A nanobody against the UPF0696 protein C11orf68 homolog

The surface covered by this nanobody was formed mainly by two helical stretches of the target, with an adjoining loop and the edge of a strand. It was rich in acidic side chains, with a few aromatic ones among them. The target was the UPF0696 protein C11orf68 homolog from Saccostrea cucullata, possibly a single domain of it.

Target sequence: DDGFGWIRVVRSEKSKYENDSDEMDVLGLKEAWENLKASARDISKDKIFELANNFRVTAGKWMFFVSTGGKGDYLWSLVAKGIVNGNTLARKAKISASTLGRECPYANVHVVCIKNDNFCDEDQVYESERTIRSLGIKCQLQYKPDIFTRLEVYKNNIWNLRPTIYISNFDVISNATIIKEVW

Starting nanobody sequence: QVQLVESGGGLVQTGDSLRLSCAASGRTISDAALGWFRQAPGKERELVAAISRRYDRTYYADFAKGRFTISRDNAKNMLYLRMSSLKPEDTAVYYCAADTKNNGYRHPSGYDYWGQGTQVTVSS

In silico complex, binder last:
Amino acid sequence: DDGFGWIRVVRSEKSKYENDSDEMDVLGLKEAWENLKASARDISKDKIFELANNFRVTAGKWMFFVSTGGKGDYLWSLVAKGIVNGNTLARKAKISASTLGRECPYANVHVVCIKNDNFCDEDQVYESERTIRSLGIKCQLQYKPDIFTRLEVYKNNIWNLRPTIYISNFDVISNATIIKEVW
Amino acid sequence: QVQLVESGGGLVQTGDSLRLSCAASGRTISDAALGWFRQAPGKERELVAAISRRYDRTYYADFAKGRFTISRDNAKNMLYLRMSSLKPEDTAVYYCAADTKNNGYRHPSGYDYWGQGTQVTVSS
Repeated sequence: DDGFGWIRVVRSEKSKYENDSDEMDVLGLKEAWENLKASARDISKDKIFELANNFRVTAGKWMFFVSTGGKGDYLWSLVAKGIVNGNTLARKAKISASTLGRECPYANVHVVCIKNDNFCDEDQVYESERTIRSLGIKCQLQYKPDIFTRLEVYKNNIWNLRPTIYISNFDVISNATIIKEVW
Repeated sequence: QVQLVESGGGLVQTGDSLRLSCAASGRTISDAALGWFRQAPGKERELVAAISRRYDRTYYADFAKGRFTISRDNAKNMLYLRMSSLKPEDTAVYYCAADTKNNGYRHPSGYDYWGQGTQVTVSS
């Protein structure tokens, strides 16, 4: 995912928990996935954790969606400033954008992705959500591990796996968030 | 660096309750996620329950839900598993484990320290 249609912000260069390509074994992951599909009747959440850890494909992201316009620009600016200023656990974020020189067929919806290093560490995922909320982001957040994208496991797959594994809702009346595991 | 020692296993009857303890030494485990696993003869080691390093979130295998309770006492450097309504199918060696490197606590691949295990046998 190298930039066509995305605007990115990064706080630092590679660090101890950034997914380093030298540490990830995507080819090994895909081979193991093919073997698992051929030999297993059911593919469980436990197996997804095992694959992620064994092949070090552990990154994931909180996502939210915004309409084109001032609110979207404002919310993105909160995220970008939070990343740059060190106010979030996340050190990387991106937002989808219109393509230069070619009109994007996207209606008027953009996705903001805010990355963390390891979805298998629920404490890290929850802490990332908290720091996103501390920026004033109050819309619904959805969490998707990168492993599902790399294995081409999309919604409505034959294994009934959900690529979105957490949903976070903010209740403005109670000023609190509720995170539900949905996979 | 960390040593984990289980205790409290033994022979019990169907329907009984039992509490397993896991003492950690070498350093505090307050920043670690912790888990209980079990392994019956001829079977793979499986997660029983896990507890997060922060916010005391817990996870239970389906067979354990409603019957088993995981808890921790950071001041005493202890992990516990209270098992109730025990069945012969619960017969296994039970292991405590720690994830000190934040690799994830829902799967054995995330754990870097393991105890030697304690036998639980449930007679019919």

All structures and all changes in binding came from computation, and none was measured. Residues are numbered sequentially along each chain, without an antibody numbering scheme. Each mutant was made from the best design so far, the incumbent, and compared with it.

1. N103R altered a CDR3 asparagine that only grazed the target's Asn53, Asn118 and Cys120. Predicted binding stayed about the same, and the starting design remained the incumbent. The arginine made a backbone hydrogen bond to target Asn53 but brought its charge near target Arg56, so gain and repulsion may have cancelled.

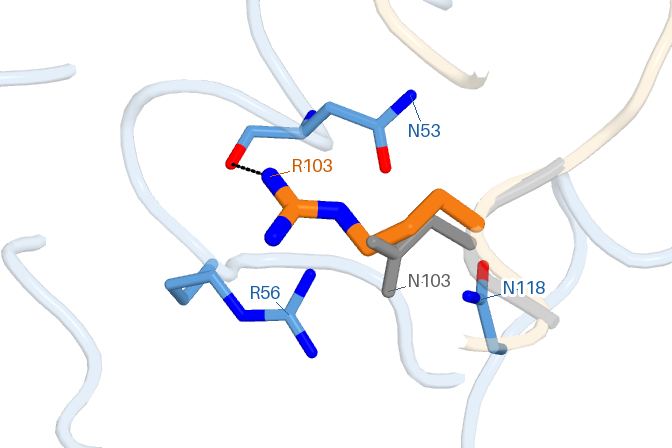
N103R is shown near target Asn53, Arg56 and Asn118, with the old side chain gray, the new one orange and target residues blue. Throughout, dashed lines are the polar contacts of just the one model drawn; the text counts only contacts that most of the models share.

2. N103R returned together with R57L and H107F. In CDR2, Arg57 had formed a salt bridge with target Asp123, hydrogen-bonded to the Glu122 backbone and rested against Tyr126. In CDR3, His107 had hydrogen-bonded to the backbone of target Asp46 and touched Phe49 and Glu50. This mutant was predicted to bind more tightly and became the incumbent. Leu57 lay against target Glu122 and Tyr126, Phe107 against Phe49 and Glu50, and Arg103 paired with Asp22. The binder's Tyr55 also settled onto target Asp123, Tyr126 and Glu127. Better nonpolar contact around the target's aromatic rings was a plausible cause, though no single replacement could be credited.

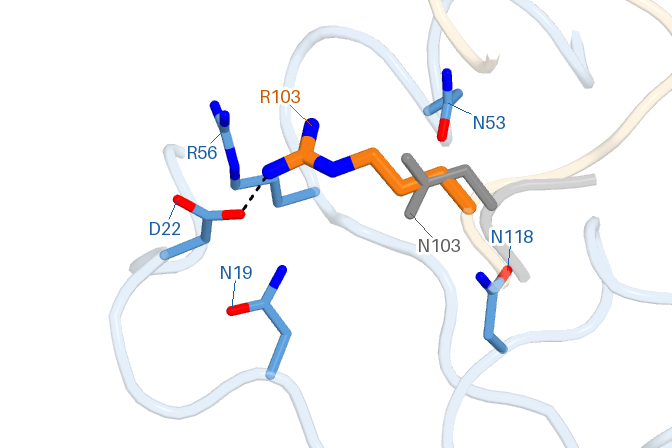
N103R is shown with target Asp22, Asn53, Arg56 and Asn118.

3. S52A, R54G and Y59G trimmed three CDR2 side chains. Ser52 had hydrogen-bonded to target Asp123, Arg54 had brushed the same residue, and Tyr59 had hydrogen-bonded to target Asp46. The mutant was predicted to bind far more weakly, and no reliable arrangement of the complex emerged. Losing the hydroxyl groups may have mattered, as may the flexibility added by two glycines.

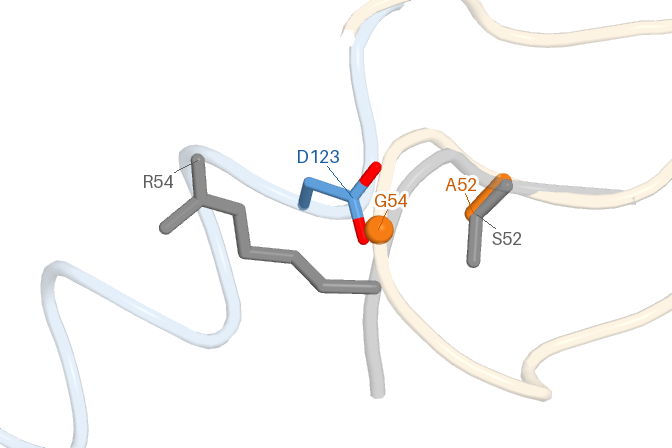
R54G and S52A are laid onto the earlier design's pose beside target Asp123.

4. The next mutant combined R53E, Y55W and R103Q. The binder's Arg53 had formed salt bridges with target Asp121 and Asp123, Tyr55 had lain along the helix from Asp123 to Arg130, and Arg103 had paired with Asp22. Much weaker binding was predicted, with no trustworthy pose. A glutamate facing the aspartates would be expected to repel them, but the other replacements could also have contributed.

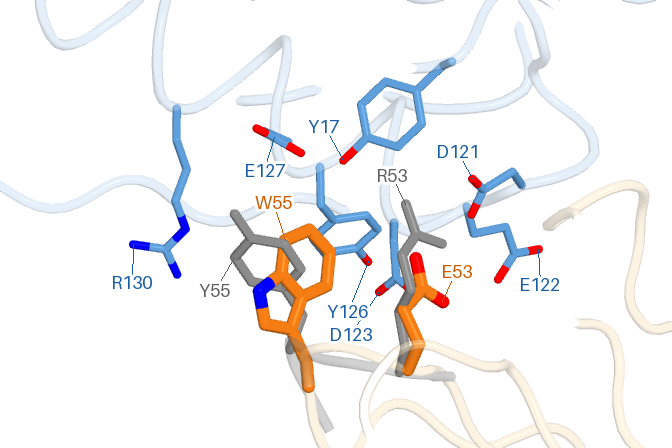
Y55W and R53E are laid onto the earlier design's pose near target Asp121, Asp123, Tyr126 and Glu127.

5. Y105R replaced a CDR3 tyrosine that hydrogen-bonded to target Glu122. The mutant was predicted to bind about as tightly as the incumbent and was not kept. Arg105 formed a salt bridge with the same glutamate, while the binder's Arg53 and Arg103 lost hydrogen bonds elsewhere. Either side chain apparently served as a partner for this carboxylate.

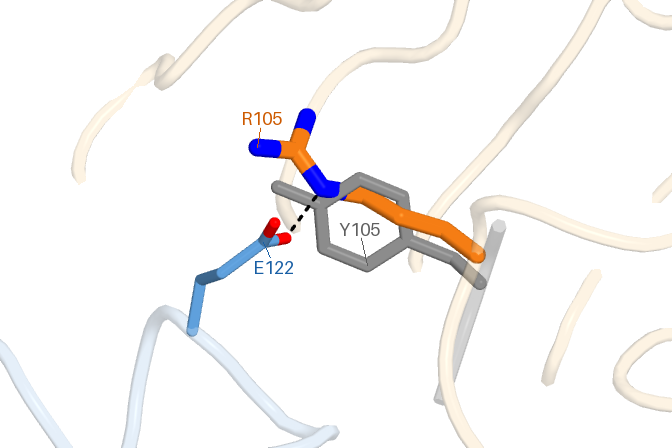
Y105R is shown beside target Glu122.

6. R106W exchanged the neighbouring arginine, which had lain against target Phe49 and formed salt bridges with Glu122 and Glu181. This single replacement was predicted to make binding far weaker, and the binder could not be placed with confidence. Tryptophan offers nonpolar surface but no positive charge, so the site probably needed a cation between its glutamates, or lacked room for the ring.

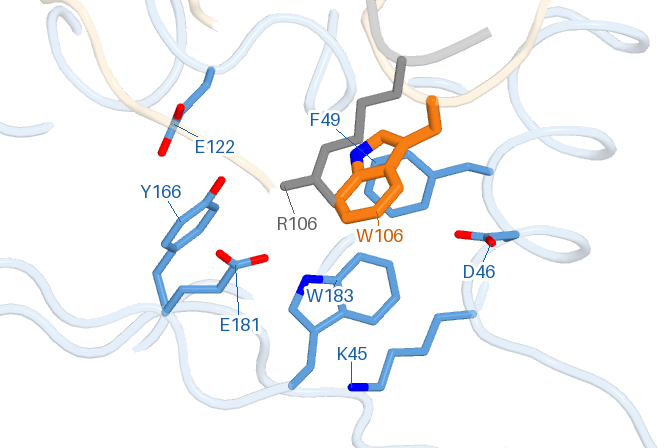
R106W is shown among target Phe49, Glu122, Glu181 and Trp183.

7. L57V shortened the leucine that rested against target Glu122 and Tyr126. The prediction was for much weaker binding, without a dependable pose. Valine is shorter and branches next to the backbone, so it may have failed to reach the tyrosine, which both arginine and leucine had touched.

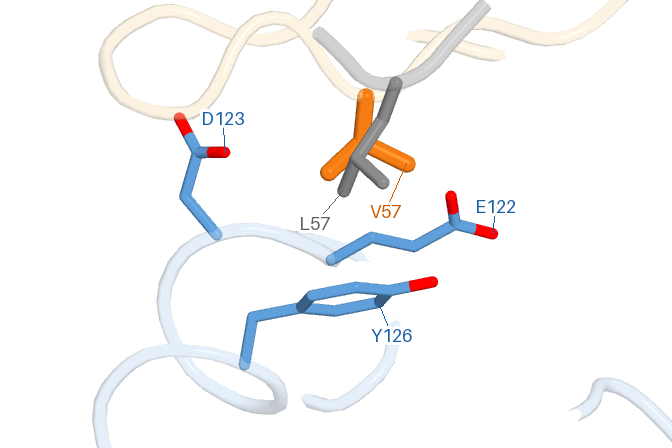
L57V is shown with target Glu122, Asp123 and Tyr126.

8. S52Q, Y55P and N102S came together. Ser52 had hydrogen-bonded to target Asp123, Tyr55 had covered Tyr126 and its neighbours, and Asn102 in CDR3 had made a backbone hydrogen bond to target Asn118. The mutant was predicted to bind far more weakly and had no settled position on the target. Proline removes both the ring and a backbone NH, and glutamine might crowd the serine's site, but their effects could not be separated.

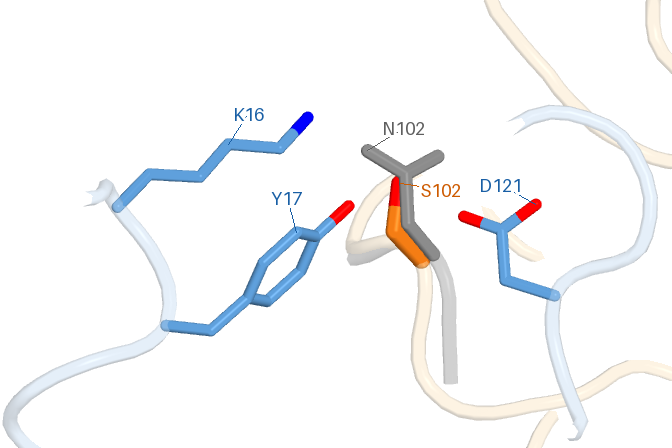
N102S is shown near target Lys16, Tyr17 and Asp121.

9. G104V added a side chain where CDR3 passed lightly over target Asn118, Cys120 and Asp121. Binding was predicted to be weaker. Val104 touched target Asn53, but Asn102 lost its backbone hydrogen bond to Asn118 and Arg103 its salt bridge to Asp22. Glycine probably allowed a loop shape that the branched valine disturbed.

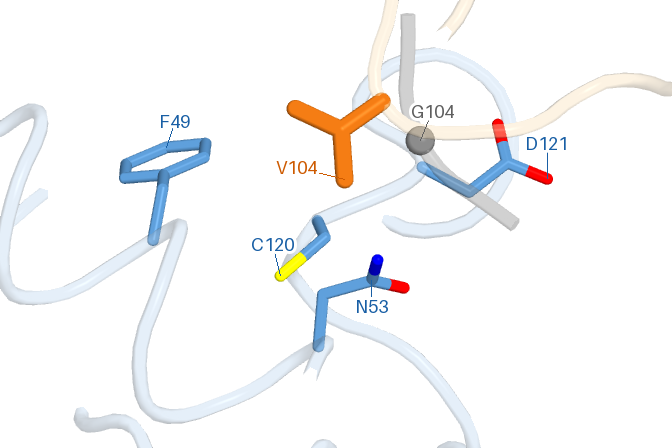
G104V is shown with target Phe49, Asn53, Cys120 and Asp121.

10. N102R, R103T and G104F rewrote that stretch of CDR3, where the old residues had made backbone hydrogen bonds to target Asn118 and, through Arg103, a salt bridge to Asp22. The mutant was predicted to bind much more weakly, and its placement was uncertain. A bulky ring in place of the glycine was one suspect, given the valine result, though it was not tested alone.

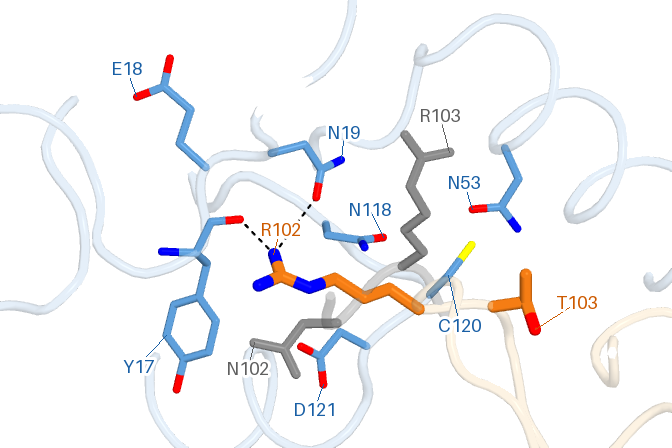
N102R and R103T are shown near target Tyr17, Asn53, Asn118 and Asp121.

11. R54N changed the CDR2 arginine that made only glancing contact with target Asp123. Far weaker binding was predicted. The nanobody adopted a different pose, with Asn54 hydrogen-bonded to target Lys47. The arginine's sparse contacts did not explain so large a loss, although its charge may have helped orient CDR2 toward the acidic helix.

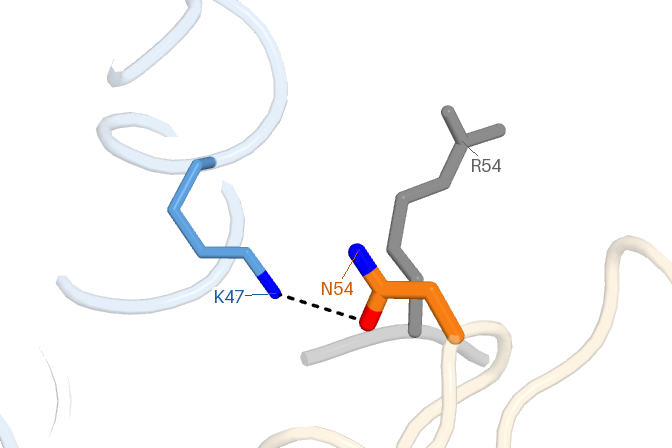
R54N is shown beside target Lys47, with the old binder laid onto the new pose.

12. Y59S, Y105F and R106Y replaced, respectively, the binder's hydrogen-bond partner for target Asp46, its hydrogen-bond partner for Glu122, and the arginine bridging Glu122 and Glu181. The mutant was predicted to bind far more weakly and yielded no credible complex. As with R106W, an aromatic ring had displaced the cation, which might have been enough, but the lost tyrosines could have added to the effect.

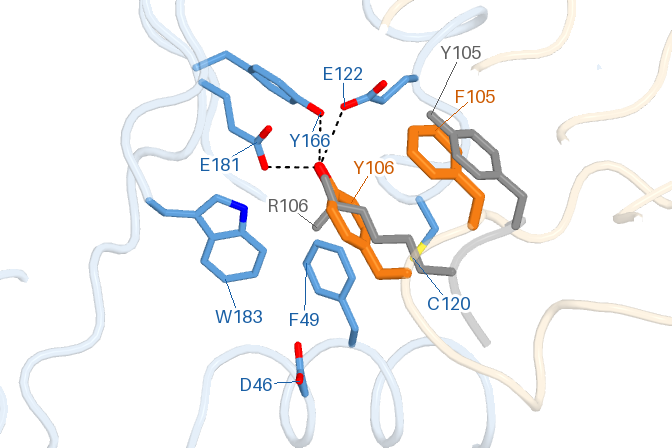
R106Y and Y105F are shown with target Asp46, Phe49, Glu122 and Glu181.

13. R103E reversed the charge of a residue that paired with target Asp22 but also sat near target Arg56. Weaker binding was predicted. Glu103 lay against target Asn53 and made a backbone hydrogen bond to it, while the binder's Arg53 lost its salt bridge to Asp123. Since asparagine and arginine had performed alike here, adding negative charge near an acidic surface was a likelier cause than losing the positive one.

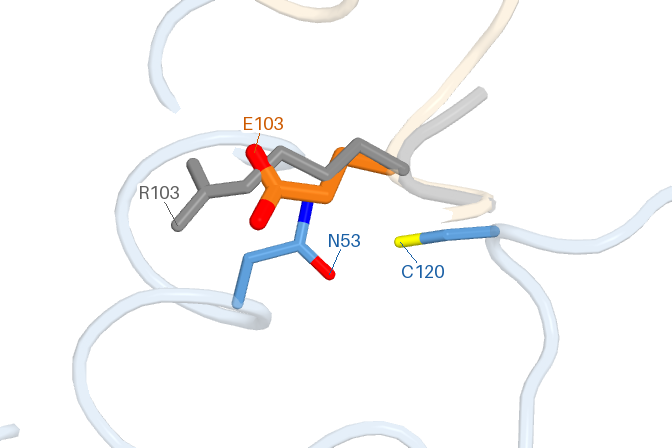
R103E is shown near target Asn53 and Cys120, with the old binder laid onto the new pose.

14. N102Y, R103D and G104K again altered the segment that ran past target Asn118 and reached Asp22. Predicted binding was much weaker, and no pose could be trusted. The mutant joined an acid at position 103 to the loss of Gly104, both resembling single replacements that had been unfavorable. The part played by Tyr102 remained unknown.

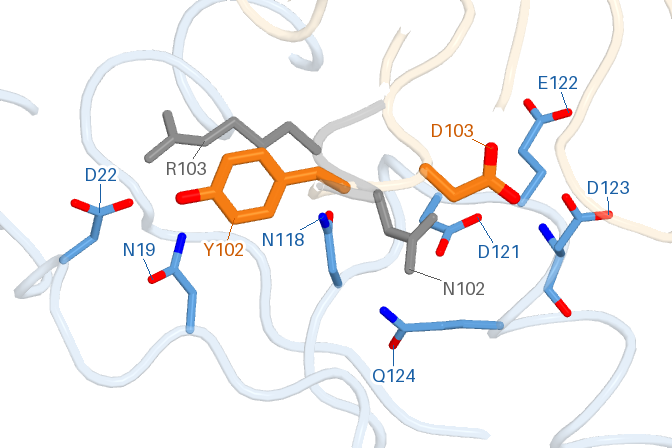
R103D and N102Y are laid onto the earlier design's pose near target Asp22, Asn118 and Asp121.

15. Y59H put a smaller ring in place of the CDR2 tyrosine that hydrogen-bonded to target Asp46. The mutant was predicted to bind more tightly and took over as the incumbent. His59 hydrogen-bonded to target Glu122 instead, while Tyr105 lost its bond to that residue and Arg103 gained a backbone hydrogen bond to target Arg56. The shorter histidine may have been well placed to donate to the glutamate.

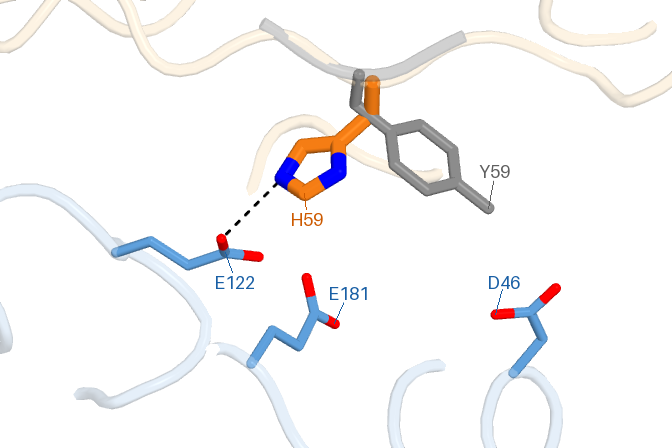
Y59H is shown with target Asp46, Glu122 and Glu181.

16. R53K, N102F and F107W were made together. The binder's Arg53 had formed salt bridges with target Asp121 and Asp123, Asn102 had touched Asp121 and made a backbone hydrogen bond to Asn118, and Phe107 had rested against Asp46, Phe49 and Glu50. Tighter binding was predicted, and all three replacements were carried forward. The pose shifted, and Lys53 kept only a backbone hydrogen bond to Asp123. Phe102 preserved the asparagine's contacts, Trp107 lay against target Lys45, Asp46 and Phe49, and Tyr105 regained its bond to Glu122. Larger nonpolar surfaces or the shift itself may have outweighed the lost salt bridges.

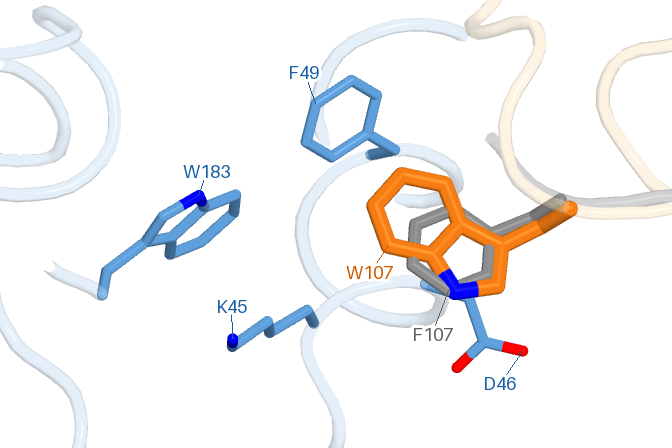
F107W is shown near target Lys45, Asp46, Phe49 and Trp183, with the old binder laid onto the new pose.

17. W107F restored the smaller ring where tryptophan touched target Lys45, Asp46 and Phe49. Predicted binding was essentially unchanged, and the incumbent kept Trp107. Phenylalanine touched the same residues, so either ring seemed sufficient. The preceding gain therefore probably came from R53K, N102F or both.

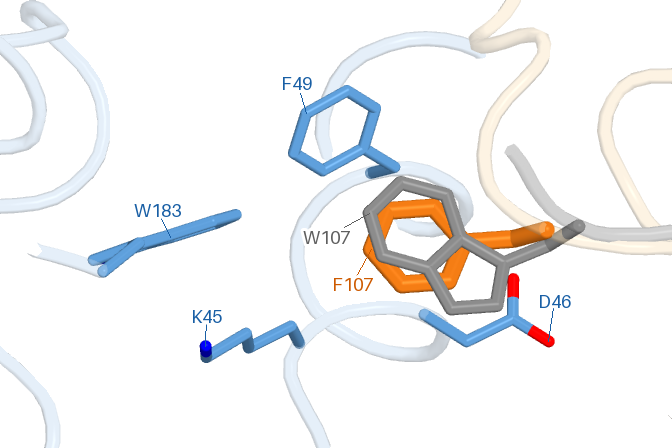
W107F is shown with target Lys45, Asp46, Phe49 and Trp183.

18. R54T replaced an arginine that by now formed a salt bridge with target Glu127, as well as touching Asp123 and making a backbone hydrogen bond to it. The mutant was predicted to bind far more weakly. Thr54 kept the Asp123 contacts and added a side-chain hydrogen bond, but the salt bridge was gone and Trp107 lost contact with target Lys45. Together with R54N, this suggested that a short, neutral side chain could not substitute for the long cation.

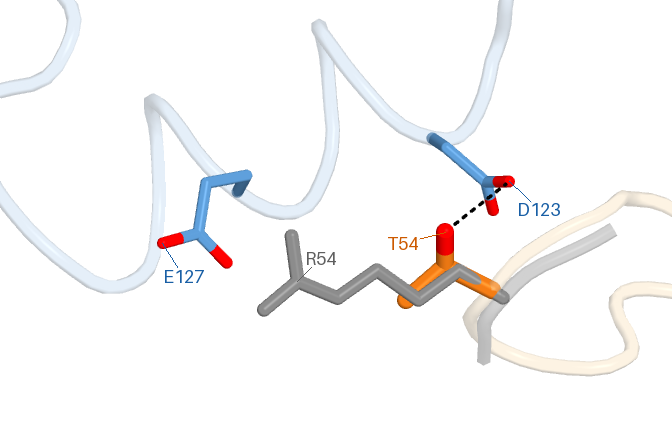
R54T is shown beside target Asp123 and Glu127.

The best design overall was mutant 16, which differed from the start by R53K, R57L, Y59H, N102F, N103R and H107W. It was predicted to bind far more tightly than the starting nanobody, although its modelled interface was only moderately confident.

Final nanobody sequence: QVQLVESGGGLVQTGDSLRLSCAASGRTISDAALGWFRQAPGKERELVAAISKRYDLTHYADFAKGRFTISRDNAKNMLYLRMSSLKPEDTAVYYCAADTKFRGYRWPSGYDYWGQGTQVTVSS

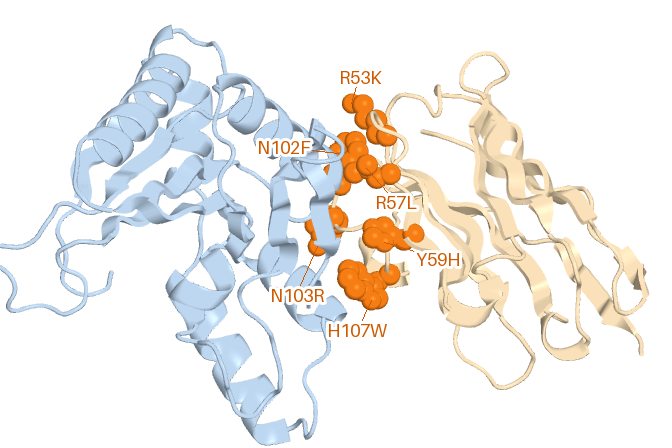
The whole final complex is shown with the target pale blue, the binder pale orange and the side chains that differ from the start as orange spheres.

On this target, the predictions favored a binder that met the acidic helix with well-placed cations and hydrogen-bond donors. The clearest preferences were for arginine at binder position 54, facing target Asp123 and Glu127, and at 106, facing Glu181. Ser52 and the backbone of residues 53 to 55 gathered around target Asp123, while Glu122 was served by histidine at 59 and tyrosine at 105, where arginine had done about as well.

The predictions also favored covering the target's aromatic residues, with Leu57 and Tyr55 against Tyr126, and phenylalanine or tryptophan at 107 against Phe49. Lys53 and Phe102 belonged to the best design, but their individual contributions were unresolved. The choices to avoid, by these predictions, were short neutral residues at 54, valine at 57, an acid at 103, bulk in place of Gly104 and an aromatic ring in place of Arg106.